Substitutions in a nanobody designed against a Streptomyces PqqD family chaperone

The target was a PqqD family peptide modification chaperone from Streptomyces, with the sequence: MLTVAPGVYHADTEQGTAILNTRTGQWLSLAPAATQVWREALRHGSVDGLADRIAVPAGLDPAATQAAVARCVAALLEHGVLIDVARPVARRRRRWWR

The starting nanobody, numbered sequentially like the target, was: QVQLVESGGGVVQPGRSLRLSCAASGSILFIDIMGWYRQAPGKQRELVASIRIYNGRTNYADSVKGRFTISRDNSKNTMYLQMNSLKPEDTAVYYCYARERLLSRDGGADYSDYWGQGTQVTVSS

Predicted complex (target, then binder):
């Protein structure tokens, strides 16, 4: 599950997204297309299906668009503004009732 | 991973028109500007016209304002330059240009530039 990293703040701008990473002291400015990826990740916890939703109306190659979206997510992870929180689906926590 | 292919150049008489095309392909999701540059013999490459992909805003060199029109067909990922009232001074190799921008750090300019092979436009009597 993708989510915003701790200590990272973001705001909408007219042309995209401004992101402040207080842990590194850096800020990022996302272009409009990268903002779309960022918003999808935060809103849904994943970017699944985003590439097709972009590529089909715009007449883009779906495979190339999927690769571009994946590259954008990888860059956001590398800059430490996005994190991937693994869900523990393989184990269920039991209630402890006596 | 962006490919740009120009077409539409040629030899024309002064006062005539040409339309250049540039087809973009590959991983173009993050292209944020497309445009046309030209280079005449013995001169530096100069911007002719550009268009921002997100909002369609255009920019023109003063020497071509009112004569040239840049446009884009989103459904074909193709950019056009309509060149009217051509002058001998417009003779040059015209290059399609695309700029990729994903993100910028601390306000820096983190762009990748892509260029076409160029197409010759010759305006002569």

All structures and binding effects described here were predicted by computation, not measured.

1. G26H/R101G, in CDR1 and CDR3 respectively, sharply reduced predicted binding, so the starting design remained the baseline. Binder R101 had hydrogen-bonded to the backbone of target S29 and rested against A31, whereas glycine only grazed A31. Position 26 brushed target A64 before and after. Losing the arginine's contacts may have mattered, but the two substitutions could not be judged separately.

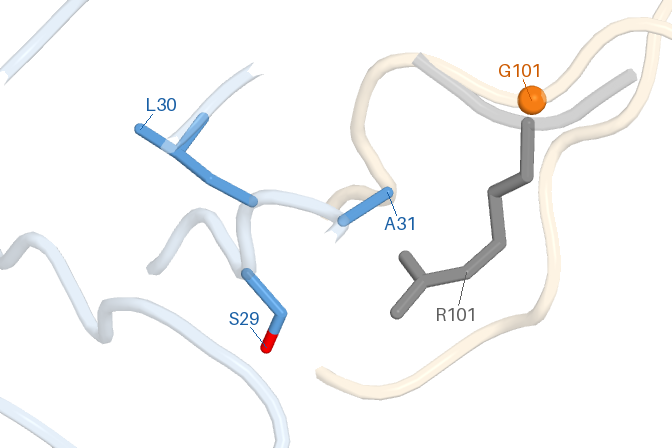
R101G beside target S29, L30 and A31, with the old side chain gray, the new one orange and target residues blue. Throughout, dashed lines are the polar contacts of just the one model drawn; the text follows the consensus of the predictions, so the two can differ.

2. D106L in CDR3 was predicted to be neutral and was not kept. The aspartate had lain against target strand residues Q26 and W27 and hydrogen-bonded to the W27 backbone. Leucine made only glancing contact with W27, and binder R105 lost contact with target L28, suggesting that these interactions contributed little.

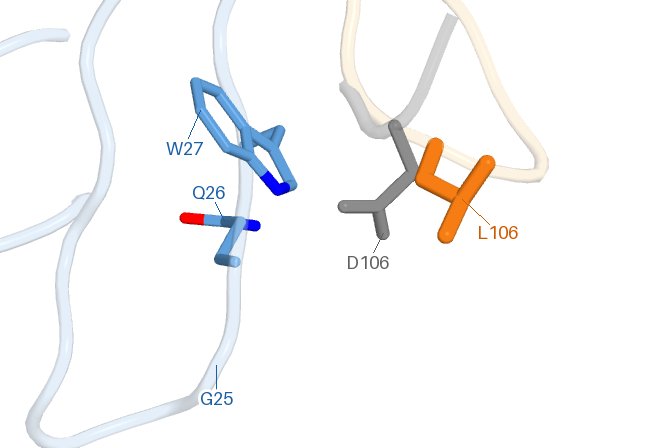
D106L near target G25, Q26 and W27.

3. With E100D/L103Y, both in CDR3, predicted binding improved, and the pair entered the baseline. The shorter acid at 100 preserved the salt bridge to target R71. Tyrosine retained the leucine's contacts with target L28, L30 and H79 and added a hydrogen bond to H79. The gain, which this step could not assign to either substitution, came although binder R101 loosened from target S29 and A31, and binder D106 from target Q26.

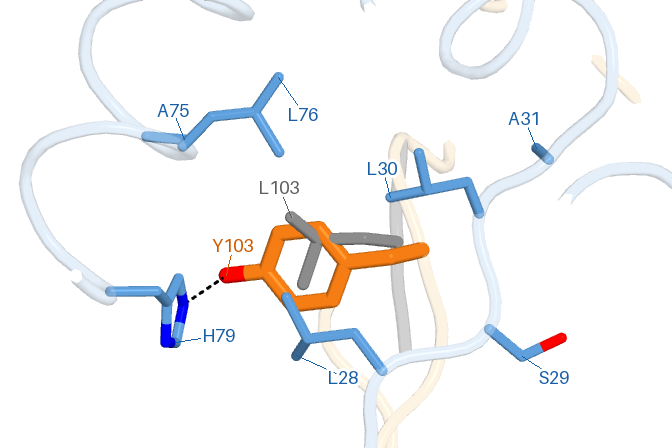
L103Y among target residues including L28, L30 and H79.

4. Y103R was expected to give a much weaker binder and was discarded. Tyrosine had covered target L28, L30 and H79, but the arginine variant could not be placed reliably on the target. A charged side chain probably suited this largely nonpolar patch poorly.

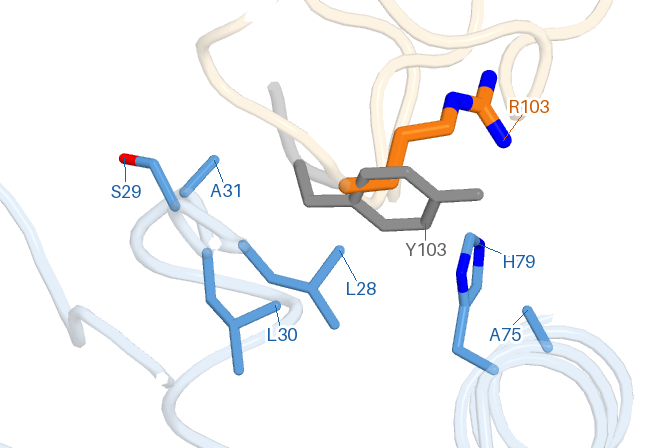
Y103R with target L28, L30, A75 and H79 nearby.

5. L102T in CDR3 was predicted to be strongly deleterious, and leucine was retained. Threonine kept both the backbone hydrogen bond to target A31 and the contact with C72, and binder Y103 and D106 even gained contacts. However, binder D100 lost its salt bridge to target R71. The smaller, more polar, β-branched residue may have filled the site less well and shifted the loop.

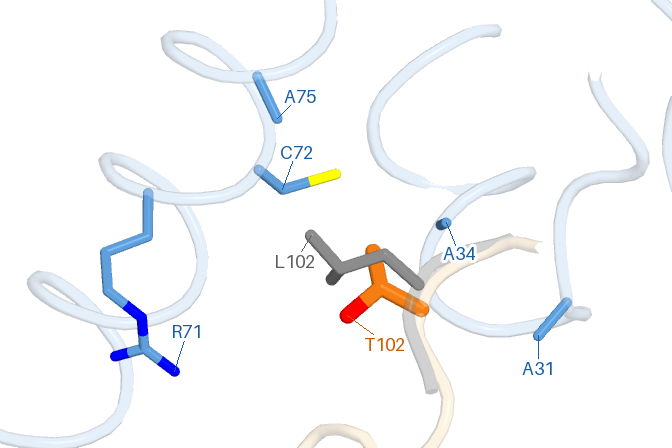
L102T beside target A31, R71 and C72.

6. S27Q in CDR1 improved predicted binding and was carried forward. Serine had only skimmed target A64 and A68, while glutamine settled against A64 and A67. Its greater length probably let it cover more of this alanine-rich helix surface.

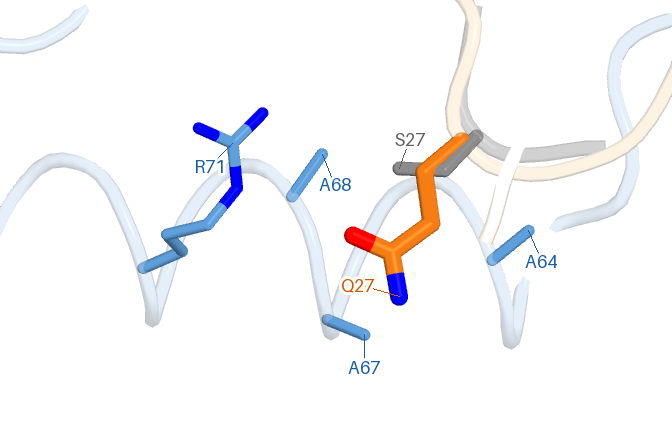
S27Q alongside target A64, A67, A68 and R71.

7. After F30W in CDR1, predicted binding fell steeply, and the baseline stood. Phenylalanine had fitted among the target's helical residues A33, A34, V37, A68 and C72. Tryptophan no longer reached V37, while binder Q27 lost target A64 and A67, and binder L29 lost target A33. The larger ring apparently sat poorly in the pocket and displaced its neighbors.

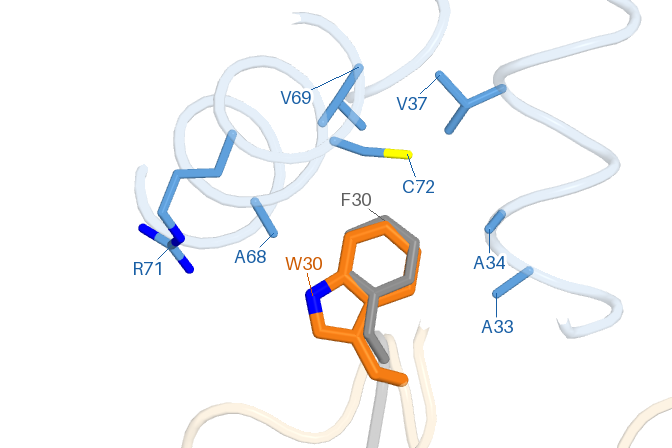
F30W among target residues including A33, A34, V37, A68 and C72.

8. D106G left predicted binding essentially unchanged and was not adopted. In this baseline the aspartate made only marginal contact with target W27, as did glycine. Together with step 2, this suggested that the acidic side chain was dispensable.

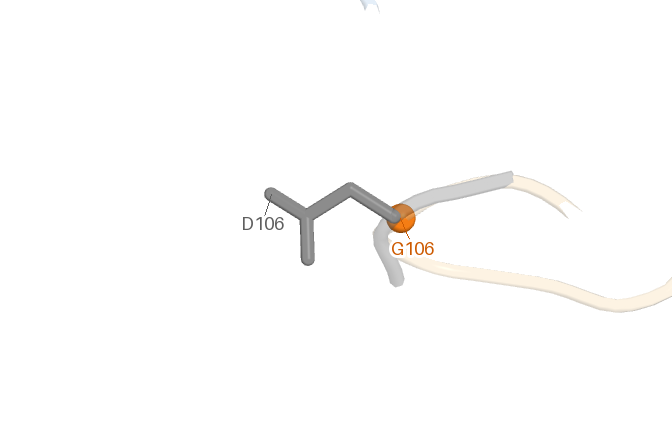
D106G, with no target residue close enough to be drawn.

9. Q27D was predicted to be neutral, so glutamine stayed. Aspartate exchanged the contacts with target A64 and A67 for one with A68 and a salt bridge to R71. The two ways of engaging the helix appeared to be worth about the same.

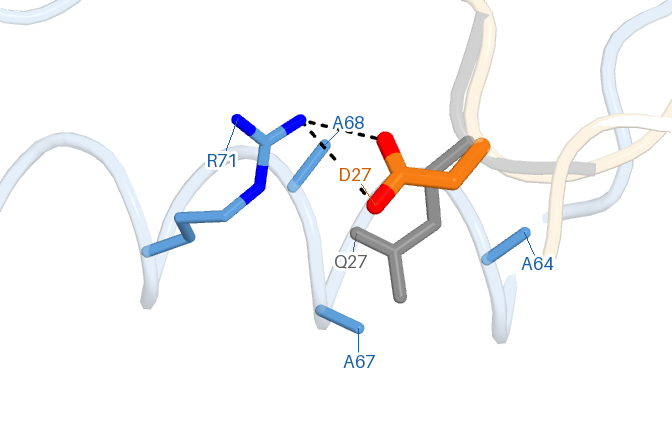
Q27D alongside target A64, A67, A68 and R71.

10. The F30L variant was expected to be a far weaker binder and was set aside. Leucine contacted target A68 and R71 but gave up A33, A34, V37 and C72. Since both a smaller and a larger hydrophobic residue had fared badly, the pocket seemed to select for the size and shape of phenylalanine.

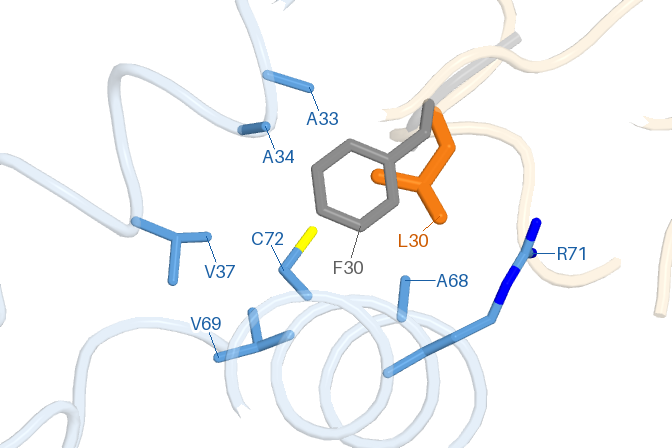
F30L near target A33, A34, V37, A68, R71 and C72.

11. D100Y greatly reduced predicted binding, and aspartate was kept. The salt bridge to target R71 disappeared, and tyrosine found no stable contact in its place. Both acids tried here had paired with R71, so negative charge was probably what this position needed.

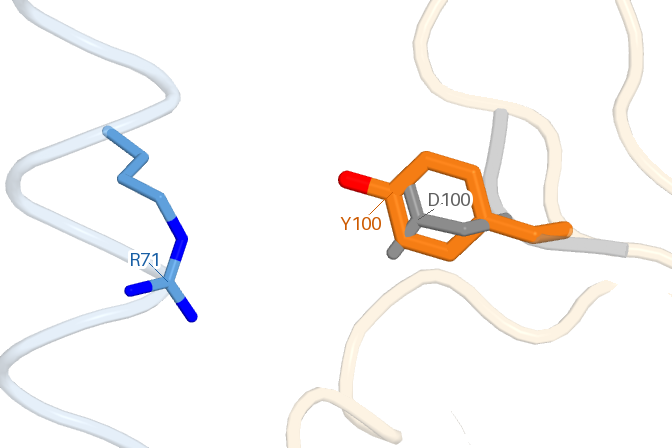
D100Y near target R71.

12. F30G/Y54F, in CDR1 and CDR2, was predicted to be highly deleterious and was dropped. No dependable binding arrangement emerged. Glycine removed the ring that had filled the pocket around target V37, while phenylalanine removed only the hydroxyl from a ring lying against target P32. Steps 7 and 10 made F30G the likelier cause, but Y54F was not tested alone.

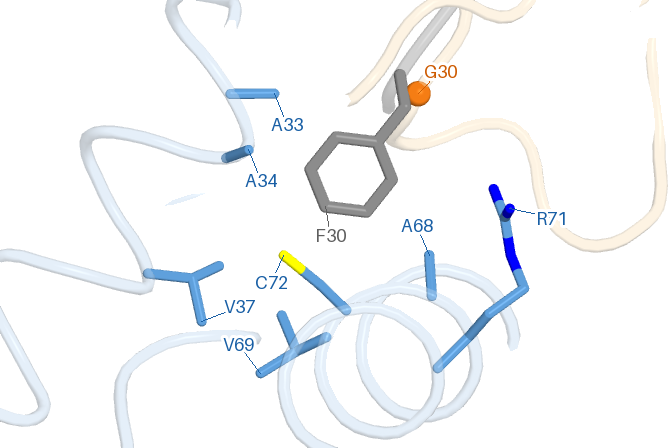
F30G with target residues including A33, A34, V37, A68 and C72.

13. For R101A/S112Y, both in CDR3, predicted binding was much reduced, and neither substitution was kept. Alanine lost the arginine's faint contacts with target S29 and A31. Tyrosine at 112 just reached target R71, where serine had made no lasting contact, and binder Y54 gained target A31. These small changes did not explain so large a loss.

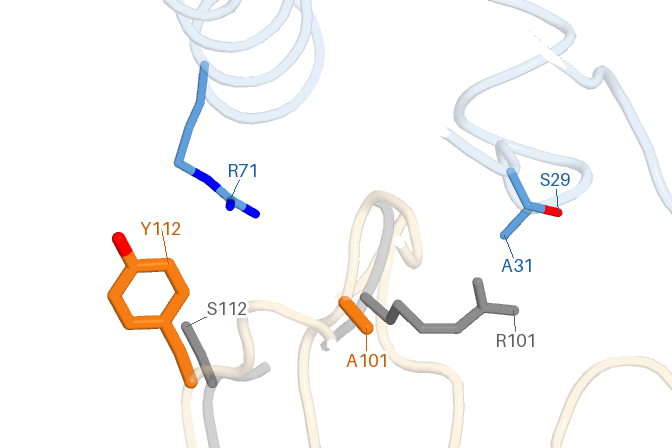
R101A and S112Y with target S29, A31 and R71.

14. The reversion Y103L left predicted binding about the same, and tyrosine remained in the baseline. Leucine still contacted target L30 and H79 but lost L28 and the hydrogen bond to H79. Meanwhile, binder L102 gained target R71, and binder R105 gained target Q26. The hydrogen bond thus seemed optional, and L103Y alone may not have accounted for the gain in step 3.

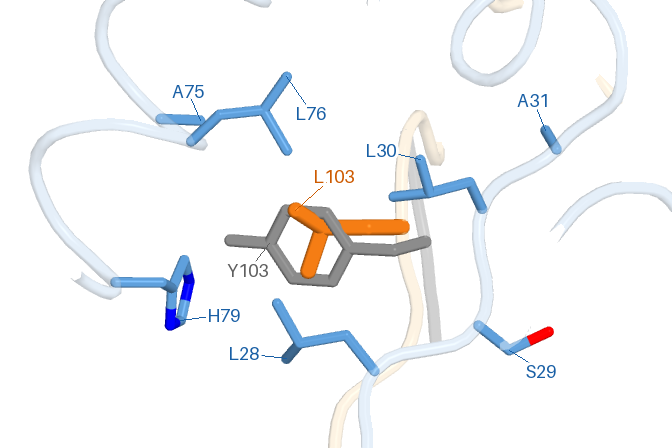
Y103L among target residues including L28, L30 and H79.

15. D110K in CDR3 was expected to yield a much weaker binder and was not retained. Neither residue made persistent contact with the target, so the contacts offered no explanation. The charge reversal may have disturbed the loop's shape or its longer-range electrostatics.

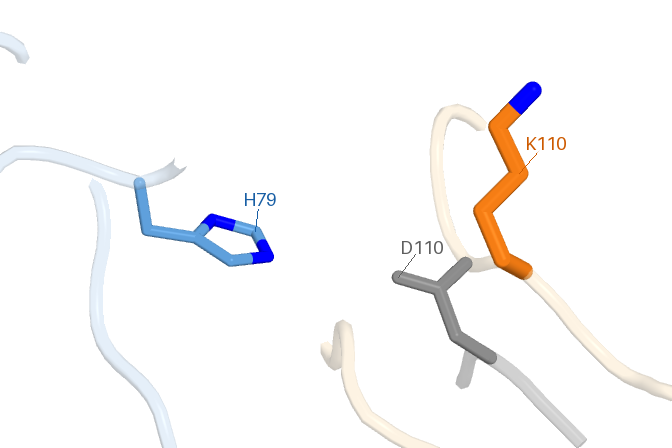
D110K with target H79.

16. G26D in CDR1 cut predicted binding severely, and glycine was kept. Glycine had only brushed target A64, yet the aspartate variant had no reliably modelled position on the target. Repulsion from nearby target D61 was one possibility. Another, also consistent with step 1, was that the loop needed glycine's small size or backbone freedom.

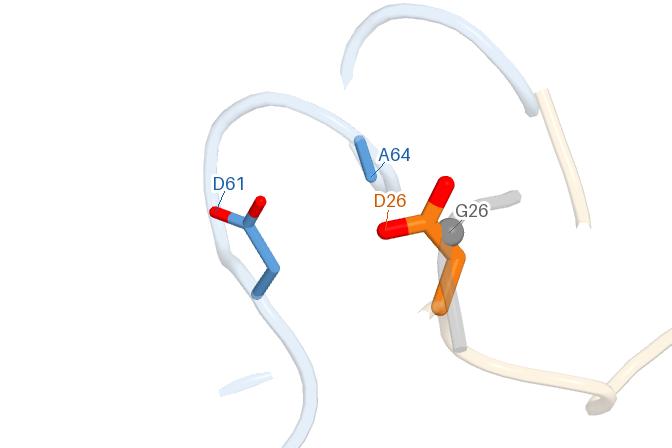
G26D near target D61 and A64, with the variant laid onto the earlier design's pose.

17. D106P was predicted to be beneficial and joined the baseline. Proline rested against target W27, which aspartate had only grazed, and binder Y54 gained contact with target A31. Proline rings often stack well on aromatic residues, and they also restrict the backbone. Either property could explain why proline helped where leucine and glycine had not.

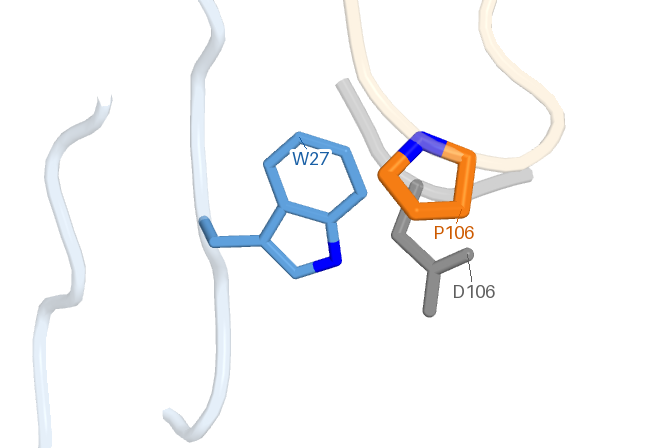
D106P beside target W27.

18. L102E/P106Y, both in CDR3, greatly reduced predicted binding and was not adopted. The variant could not be positioned with confidence. Glutamate put a charge where leucine had lain against target C72, and tyrosine replaced the proline on target W27. Step 5 pointed toward position 102, although the two effects were not separated.

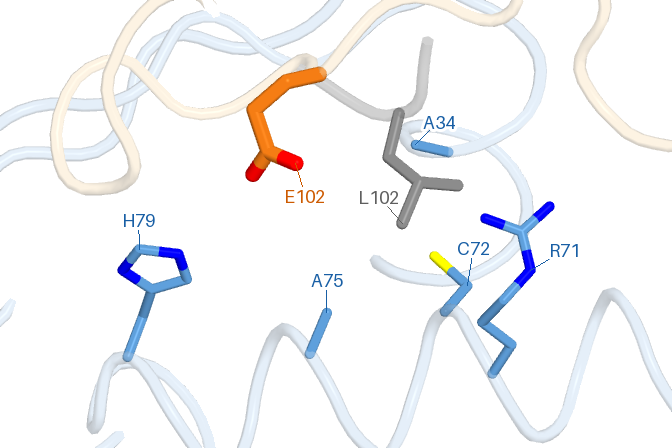
L102E near target A34, R71, C72, A75 and H79, with the variant laid onto the earlier design's pose.

The best design overall carried S27Q/E100D/L103Y/D106P. It had a confidently modelled interface and was expected to be a much stronger binder than the starting nanobody. Its sequence was: QVQLVESGGGVVQPGRSLRLSCAASGQILFIDIMGWYRQAPGKQRELVASIRIYNGRTNYADSVKGRFTISRDNSKNTMYLQMNSLKPEDTAVYYCYARDRLYSRPGGADYSDYWGQGTQVTVSS

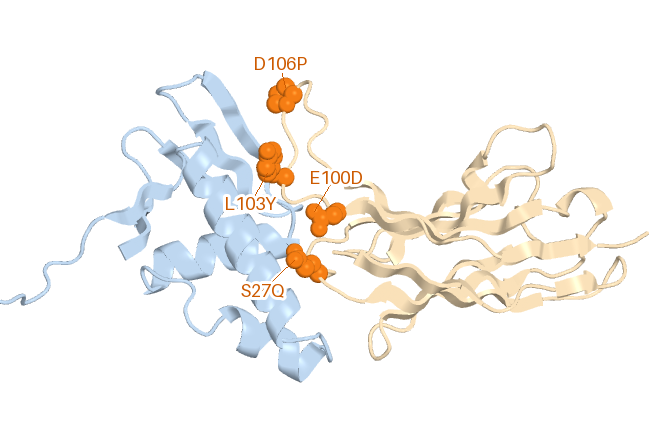
The whole final complex, with the target pale blue, the binder pale orange and the side chains that differ from the start shown as orange spheres.

Against the target's helices, the predictions favored a closely fitted nonpolar surface. Binder F30 filled the pocket formed by target A33, A34, V37, A68 and C72, and either glutamine or aspartate served at binder position 27. Binder I28 lay against target L60, L29 against A33, I54 and A68, and Y54 against A31, P32 and A33, although none of these three was varied alone.

In CDR3, the predictions favored an acid at 100 to pair with target R71, leucine at 102 against C72, tyrosine or leucine at 103 against L30 and H79, and proline at 106 against W27. Backbone hydrogen bonds from binder L102 and S104 to target A31 and S29 tied this loop to the target's strand and the residue just beyond it.

The predictions disfavored resizing binder F30, removing the charge at 100, and placing polar residues at 102 or arginine at 103. They also favored retaining binder G26 and D110 and, less certainly, R101, even though these residues made little or no direct contact in the final design.